The target is a nonstructural protein from unclassified Microviridae, or possibly one domain of it: MKLSIFVVKDRATDVFGQPMFLVSSGQAVRSFTDEINRQAEDNQLYRHPDDFDLYELGEFENEEGSFTTFAPRLVTRGKDVSLTFIGKN

The starting binder is a nanobody of 119 residues: QLQLVESGGGLVQPGGSLRLSCEASGSWDSSIITAWYRQAPGKQRELVAWITSSGRISYADSVKGRFTISRDNAKNTVYLQMNSLRPEDTAIYYCAAKSHLDGEVSSHWGKGTPVTVSS

The two are predicted to dock like this:
Amino acid sequence: MKLSIFVVKDRATDVFGQPMFLVSSGQAVRSFTDEINRQAEDNQLYRHPDDFDLYELGEFENEEGSFTTFAPRLVTRGKDVSLTFIGKN
Amino acid sequence: QLQLVESGGGLVQPGGSLRLSCEASGSWDSSIITAWYRQAPGKQRELVAWITSSGRISYADSVKGRFTISRDNAKNTVYLQMNSLRPEDTAIYYCAAKSHLDGEVSSHWGKGTPVTVSS
């Protein structure tokens, strides 16, 4: 089975977070949307959704233990899935 | 394309209850989060309650304990049960959703349903 590799990038620090291994980009977007909108004082994704974006890095084949990677590919922006962020004019 | 239609608004006395419905047509399976907003005359639109497609729920502090959001996937509908209504809950209530389809996120809004809480 192939698992896709997703990371959240903090654009303010230009650092990628820990990888997540998920079955699809749809699953990753739902998980990311949950976290972007989880209201908590310690949740930077909720507090600054315009600083965080979801990227795909490649795939992991879990039956063969092999990776296929590529340059980070933007999946969705944090600001686009936030209910509280009203960017632009 | 996802279309949203609100219903259930009306005139109610203080302390009363109303149940708002937001029925979706079109691409319901692409919906990732659905929310209720409200806008009183002369005020900015505010977020009231939201539910993600995974079932995570949150409320604005002003409605916690009085309002309940729920989701019925069989009917493609999100509900807002409003109990213990107060005059300050008077507003036009809007259903909104974000969808993820073909690598793009889009926002969708209903037309709104008015709620008046008055003696």

The site centers on two largely helical stretches of the target. One, from S25 to R38, meets all three binder CDRs and includes the charged R30 and D34. The other, from D80 to G87, presents L83 to binder residues I33, A35, Y37, L47, W50 and K98. Numbering runs sequentially along each chain and follows no antibody scheme.

Every structure and every effect on binding here is computed, not measured. Each mutant carries one swap in the binder and is compared with the parent sequence, meaning the best design up to that point.

Binder H100, in CDR3, rests against target V29. Should I expect H100Y to boost binding?

Result: Yes, a boost is predicted, and H100Y enters the parent sequence. The tyrosine lies across target S25, G26 and V29 and hydrogen-bonds to S25, while binder Y37 gains packing against target L83. The larger ring probably covers more of this helix, where glycine leaves room for a flat side chain.

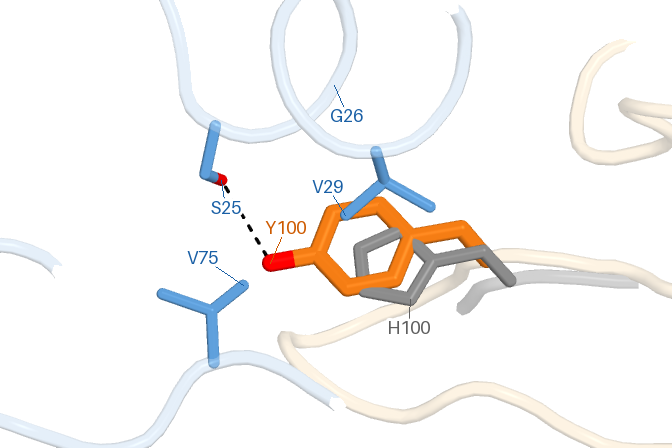
H100Y is shown with the old side chain in gray, the new one in orange, and target S25, G26, V29 and V75 in blue. Each close-up shows one of several predicted models, with close polar atoms joined by dashes; the text follows the consensus of the predictions, so the two can differ.

Binder Y100 now covers target S25, G26 and V29. Should I prioritize Y100Q when choosing which binders to make?

Result: No, deprioritize it; predicted binding falls. Glutamine keeps the V29 contact and hydrogen-bonds to the G26 backbone, and some CDR2 contacts rearrange. A polar link from a flexible side chain seems a poor exchange for the ring's broad packing.

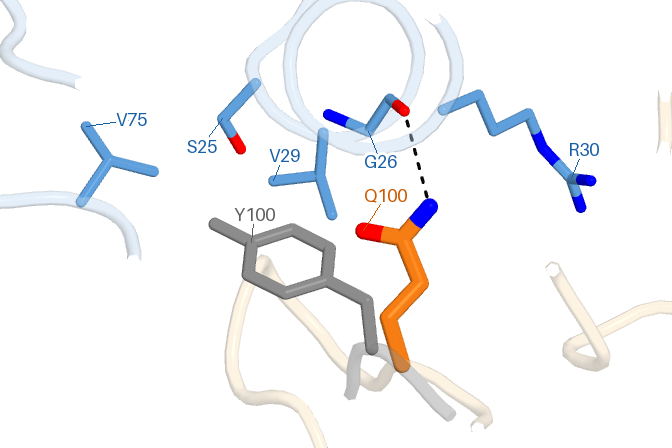
Y100Q is shown with target S25, G26, V29, R30 and V75.

Y100E puts an acid in place of the same tyrosine on target S25, G26 and V29. Does it affect how the binder binds the target?

Result: It seems to: modelled binding weakens. Of the three, glutamate touches only V29, and a new backbone hydrogen bond from binder G103 to target T76 does not make up the difference. Lost ring coverage is again the likely cost, and no salt bridge forms with nearby target R30.

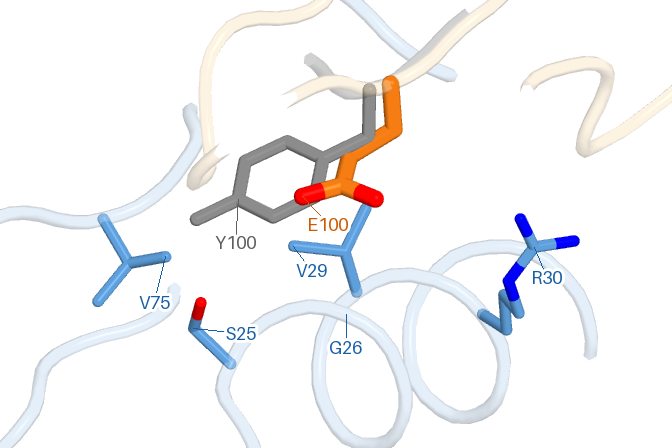
Y100E appears beside target S25, G26, V29, R30 and V75.

Binder V105, in CDR3, sits against target T76 and V81. Should I expect V105Y to strengthen binding?

Result: No, expect a large decline. The mutant cannot be placed on the target with confidence, so its contacts are unknown. One possibility is that tyrosine is too bulky for a space that suits valine.

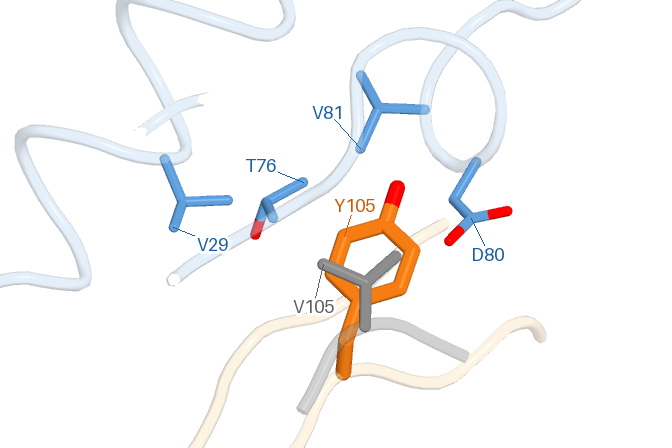
V105Y is shown with target V29, T76, D80 and V81.

Binder W50, in CDR2, leans on target N37 and L83. Should W50S be a priority to make?

Result: There is no particular reason; predicted binding is about the same, and the parent sequence keeps W50. Serine only grazes L83, but binder I32 gains contact with target V29, and binder T52 packs against and hydrogen-bonds to target D34. These gains may offset the lost ring, or the ring may contribute little.

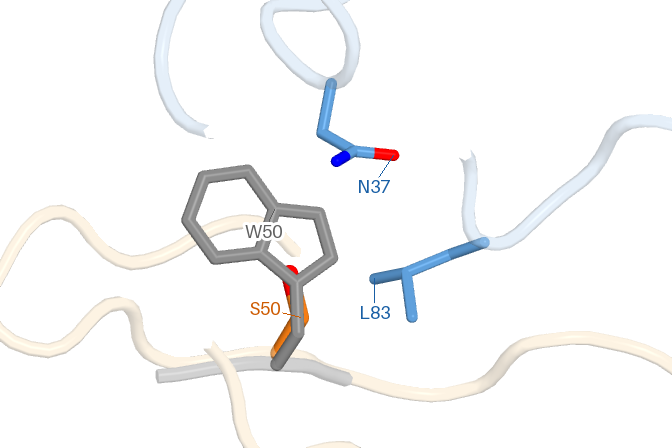
W50S is shown with target N37 and L83.

Y100L puts a branched aliphatic side chain where the binder's tyrosine meets target S25, G26 and V29. Does it affect binding?

Result: It seems to: computed binding weakens sharply. Leucine touches G26 and V29 but loses S25, and among several shifts elsewhere, binder Y37 stops packing against target L83. Hydrophobicity alone appears insufficient here, though the contacts do not explain why leucine fares worse than glutamine or glutamate.

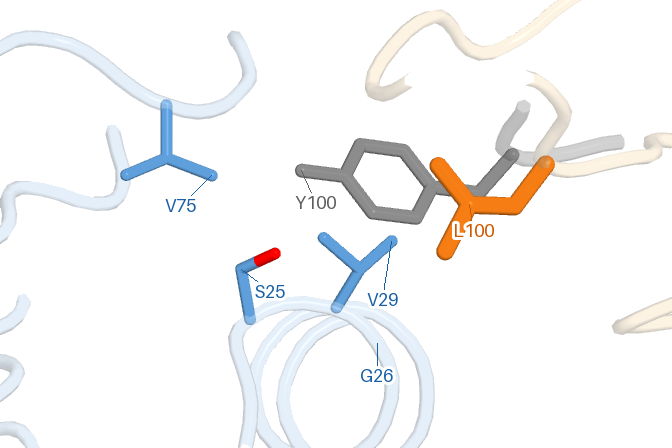
Y100L is shown with target S25, G26, V29 and V75.

V105H replaces the binder's valine against target T76 and V81 with a polar ring. Should I expect a boost in binding?

Result: No, expect a steep decline. As with tyrosine, no reliable bound arrangement emerges. Two different rings faring so poorly suggests that this position needs a compact, nonpolar side chain, although there are no contacts to confirm it.

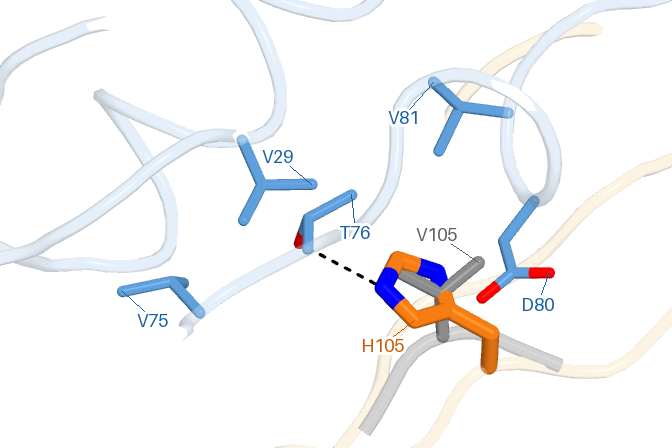
V105H is shown with target V29, V75, T76, D80 and V81.

Binder T52, in CDR2, makes only glancing contact with target D34 in the parent sequence. Should I prioritize T52S?

Result: Yes, prioritize it; predicted binding rises, and T52S is carried forward. Serine forms a hydrogen bond to D34. Removing threonine's methyl group may let the hydroxyl turn more easily toward the carboxylate.

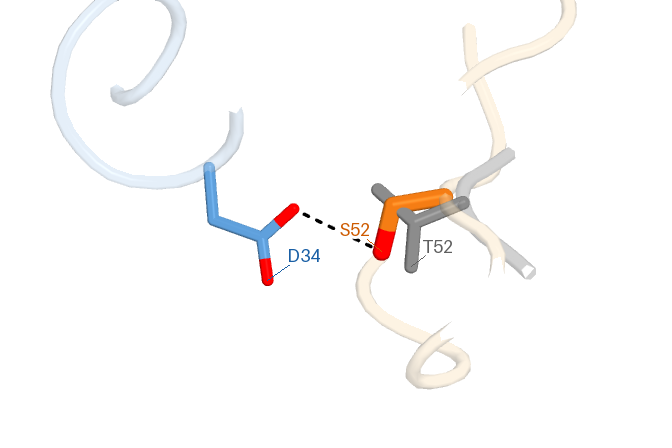
T52S is shown with target D34.

Its CDR2 neighbor S53 hydrogen-bonds to target R30. Does S53Y change how well the binder binds?

Result: It doesn't appear to in the prediction, so S53 stays. Tyrosine packs against R30 in place of the hydrogen bond, and binder I32 picks up target V29. Arginine offers both polar groups and a broad surface, so the two kinds of contact may be worth about the same.

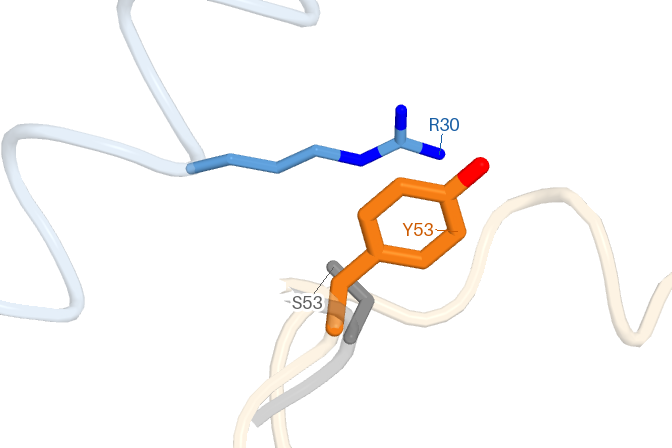
S53Y is shown with target R30.

Binder K98, in CDR3, hydrogen-bonds to the backbone of target D80 and lies against D80 and V81. Should I expect K98I to boost binding?

Result: Yes, expect a boost; K98I joins the parent sequence. Isoleucine nestles among target V81, L83 and I86, a nonpolar cluster that probably suits it better than a charged lysine. Binder Y37 gains target G87, and binder V105 gains target T76 and D80. The improvement comes despite losses that include hydrogen bonds from binder D29 and S53 to target R30.

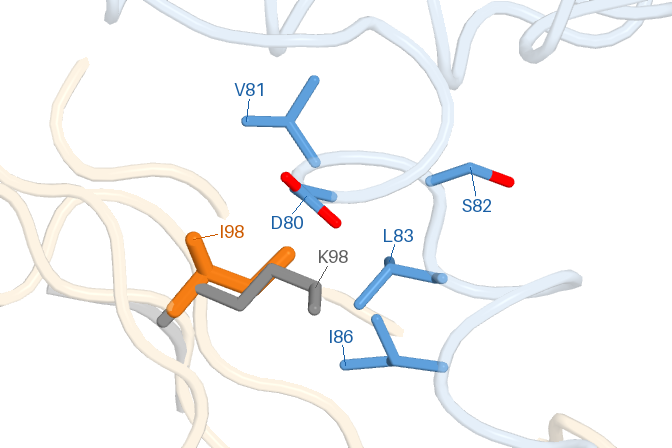
K98I is shown with target D80, V81, S82, L83 and I86.

Binder A35, in CDR1, touches target L83. Should I favor A35G when choosing what to make?

Result: There is no particular reason; modelled binding is essentially unchanged, and A35 stays. Glycine hardly reaches L83, while binder R45 gains a hydrogen bond to the backbone of target G87. With several other side chains around L83, one methyl group may matter little.

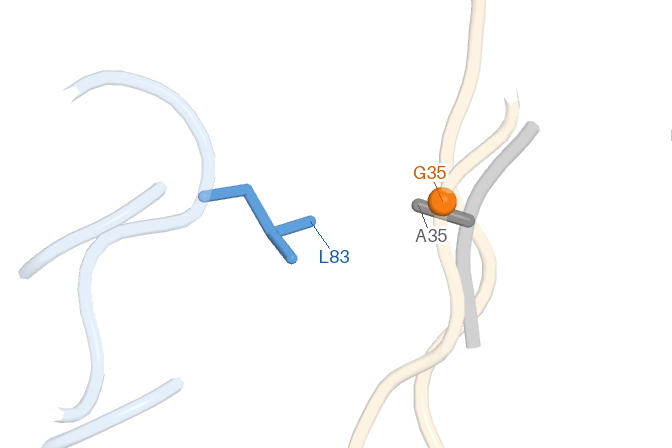
A35G is shown with target L83.

With S52 and I98 in place, binder Y100 still covers target S25, G26 and V29 and hydrogen-bonds to S25. Does Y100Q affect binding in this setting?

Result: It seems to: predicted binding weakens. Glutamine retains only the V29 contact. The swaps elsewhere apparently do not relieve the need for a ring on this helix.

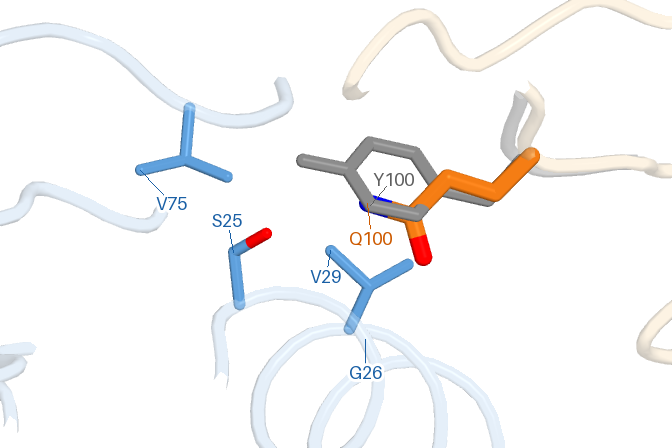
Y100Q is shown with target S25, G26, V29 and V75.

Binder I32, in CDR1, lies against target R30 and T33. Should I expect I32D to improve binding?

Result: No, expect a decline. Aspartate makes no lasting contact with the target, even with the positive R30 nearby. Isoleucine probably uses the nonpolar parts of R30 and T33, which a short, strongly hydrated acid is ill suited to cover.

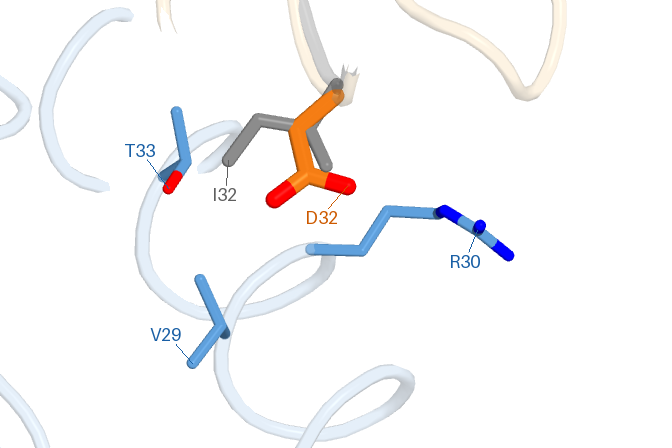
I32D is shown with target V29, R30 and T33.

Binder W28, also in CDR1, has no persistent contact with the target. Should I prioritize W28F?

Result: There is no particular reason; computed binding holds level, and W28 stays. Phenylalanine does not engage the target either, as fits a position outside the interface.

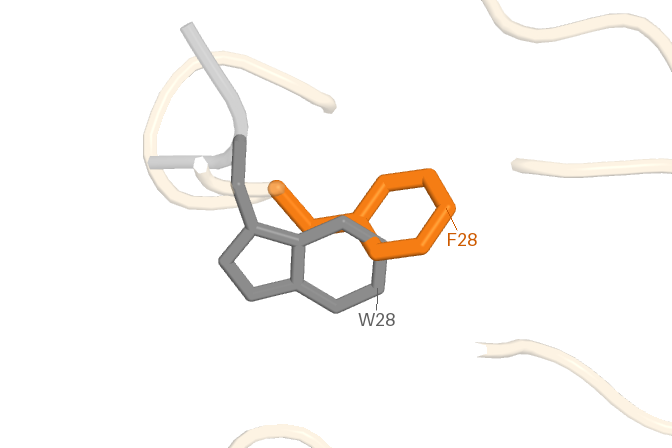
W28F is shown with no target residue close enough to draw.

Binder I98 sits among target V81, L83 and I86. Does I98G affect how the binder binds?

Result: It seems to: predicted binding weakens greatly. The mutant's position on the target is too uncertain to assign contacts. Removing the side chain probably leaves the nonpolar cluster uncovered, and glycine may also loosen the base of CDR3.

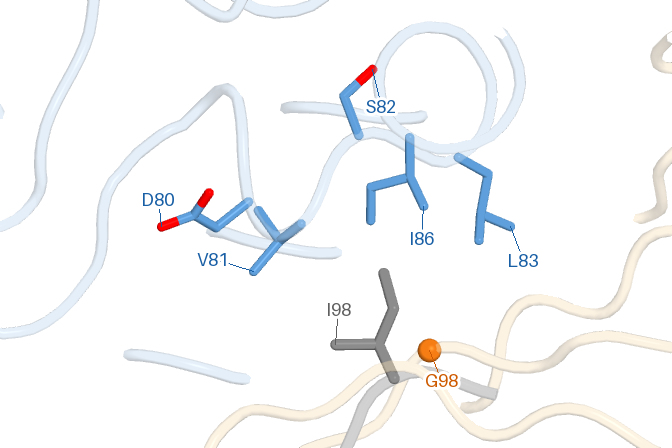
I98G is shown with target D80, V81, S82, L83 and I86.

Binder S54, in CDR2, hydrogen-bonds to target D34. Should I expect S54F to boost binding?

Result: No, expect little change; S54 stays. Phenylalanine gives up the hydrogen bond and settles against target R30 and S31, while binder R56 moves from packing against target D34 to forming a salt bridge with it. The acid thus gains another polar partner, which may help balance the exchange.

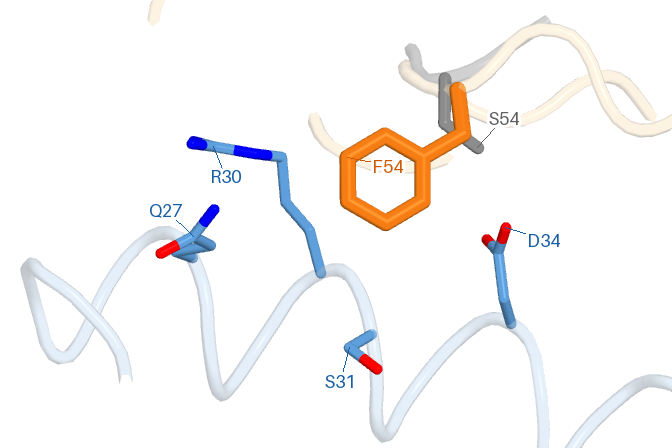
S54F is shown with target Q27, R30, S31 and D34.

Binder G103 lies in CDR3 without a stable contact to the target. Should G103S be high on my list?

Result: There is no particular reason; predicted binding is about the same, and G103 stays. Serine finds no steady partner either, so the loop seems to accept a small side chain without using it.

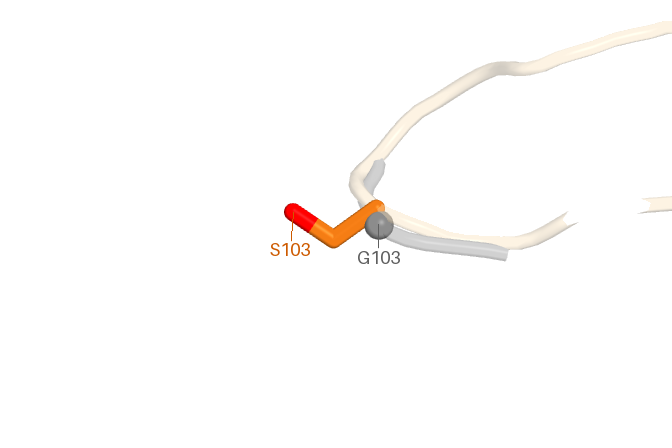
G103S is shown with no target residue near enough to draw.

I98F puts an aromatic ring where the binder's isoleucine meets target V81, L83 and I86. Does it affect binding?

Result: It seems to: modelled binding weakens severely. Phenylalanine keeps L83 and I86 but loses V81, and the binder shifts on the target. New contacts form with target Q39, T84 and G87, but binder I32 loses target R30 and T33, and binder I33 loses T33 too. The ring is probably too large to fit without pulling CDR1 away from its helix.

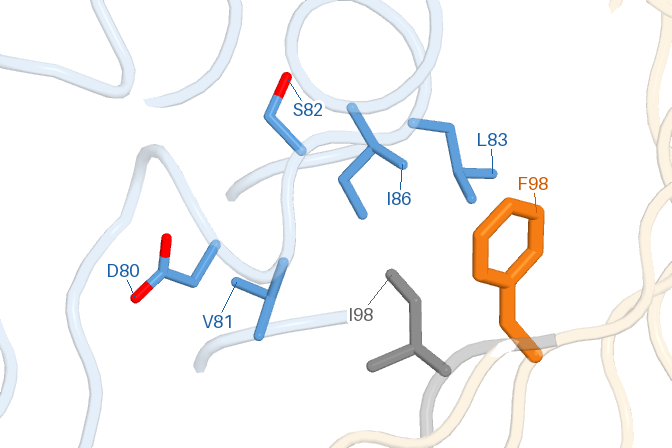
I98F is shown with target D80, V81, S82, L83 and I86.

Binder Y100 hydrogen-bonds to target S25 as well as covering S25, G26 and V29. Should I expect Y100F, which removes the hydroxyl, to boost binding?

Result: No, expect no real change; Y100 stays. Phenylalanine covers the same three residues without the hydrogen bond. Because this swap isolates the hydroxyl, it suggests that the ring supplies most of tyrosine's benefit.

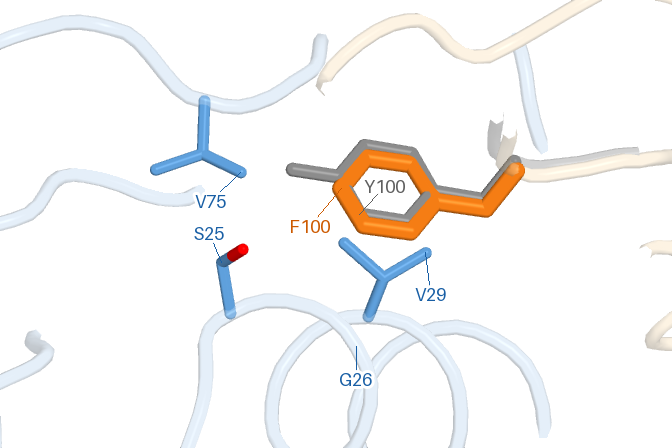
Y100F is shown with target S25, G26, V29 and V75.

The best design overall carries T52S, K98I and H100Y and is predicted to bind far better than the starting binder: QLQLVESGGGLVQPGGSLRLSCEASGSWDSSIITAWYRQAPGKQRELVAWISSSGRISYADSVKGRFTISRDNAKNTVYLQMNSLRPEDTAIYYCAAISYLDGEVSSHWGKGTPVTVSS

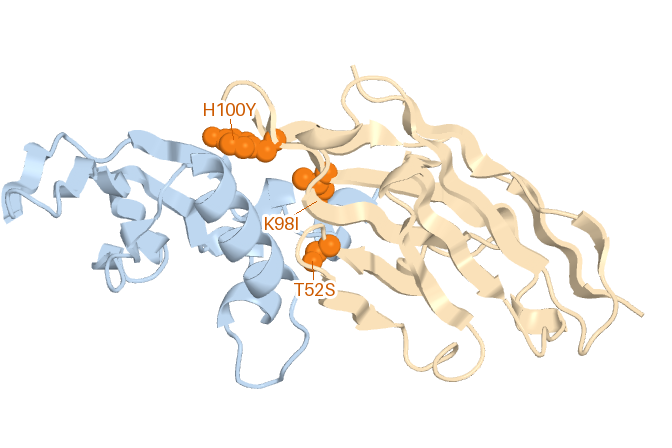
The whole final complex is shown with the target in pale blue, the binder in pale orange, and the side chains that differ from the start as orange spheres.

The predictions favor a binder that covers two patches of this target with side chains of well-matched shape, as in the confidently modelled final interface. On target S25, G26 and V29, they favor a six-membered aromatic ring at binder position 100, with tyrosine and phenylalanine about equal. Histidine, glutamine and glutamate do less well there, and leucine much less well. On target V81, L83 and I86, they favor a medium-sized aliphatic residue at binder position 98: isoleucine beats lysine and is far ahead of glycine or phenylalanine. Beside it, binder position 105 does best with the compact valine, and framework residues Y37, L47 and W109 complete the cover over target L83, I86 and G87.

Around target R30, T33 and D34, the predictions favor nonpolar packing from binder I32 and serine over threonine at binder position 52. The S52 hydrogen bond is not a steady feature of the final interface, so the reason for that preference remains tentative. Binder positions 28, 35, 50, 53, 54 and 103 each tolerate the one swap tried, without gain. The changes to avoid are removing the ring at 100, emptying or overfilling 98, placing a tyrosine or histidine ring at 105, and trading the packing of I32 for an acid merely because a target arginine is close.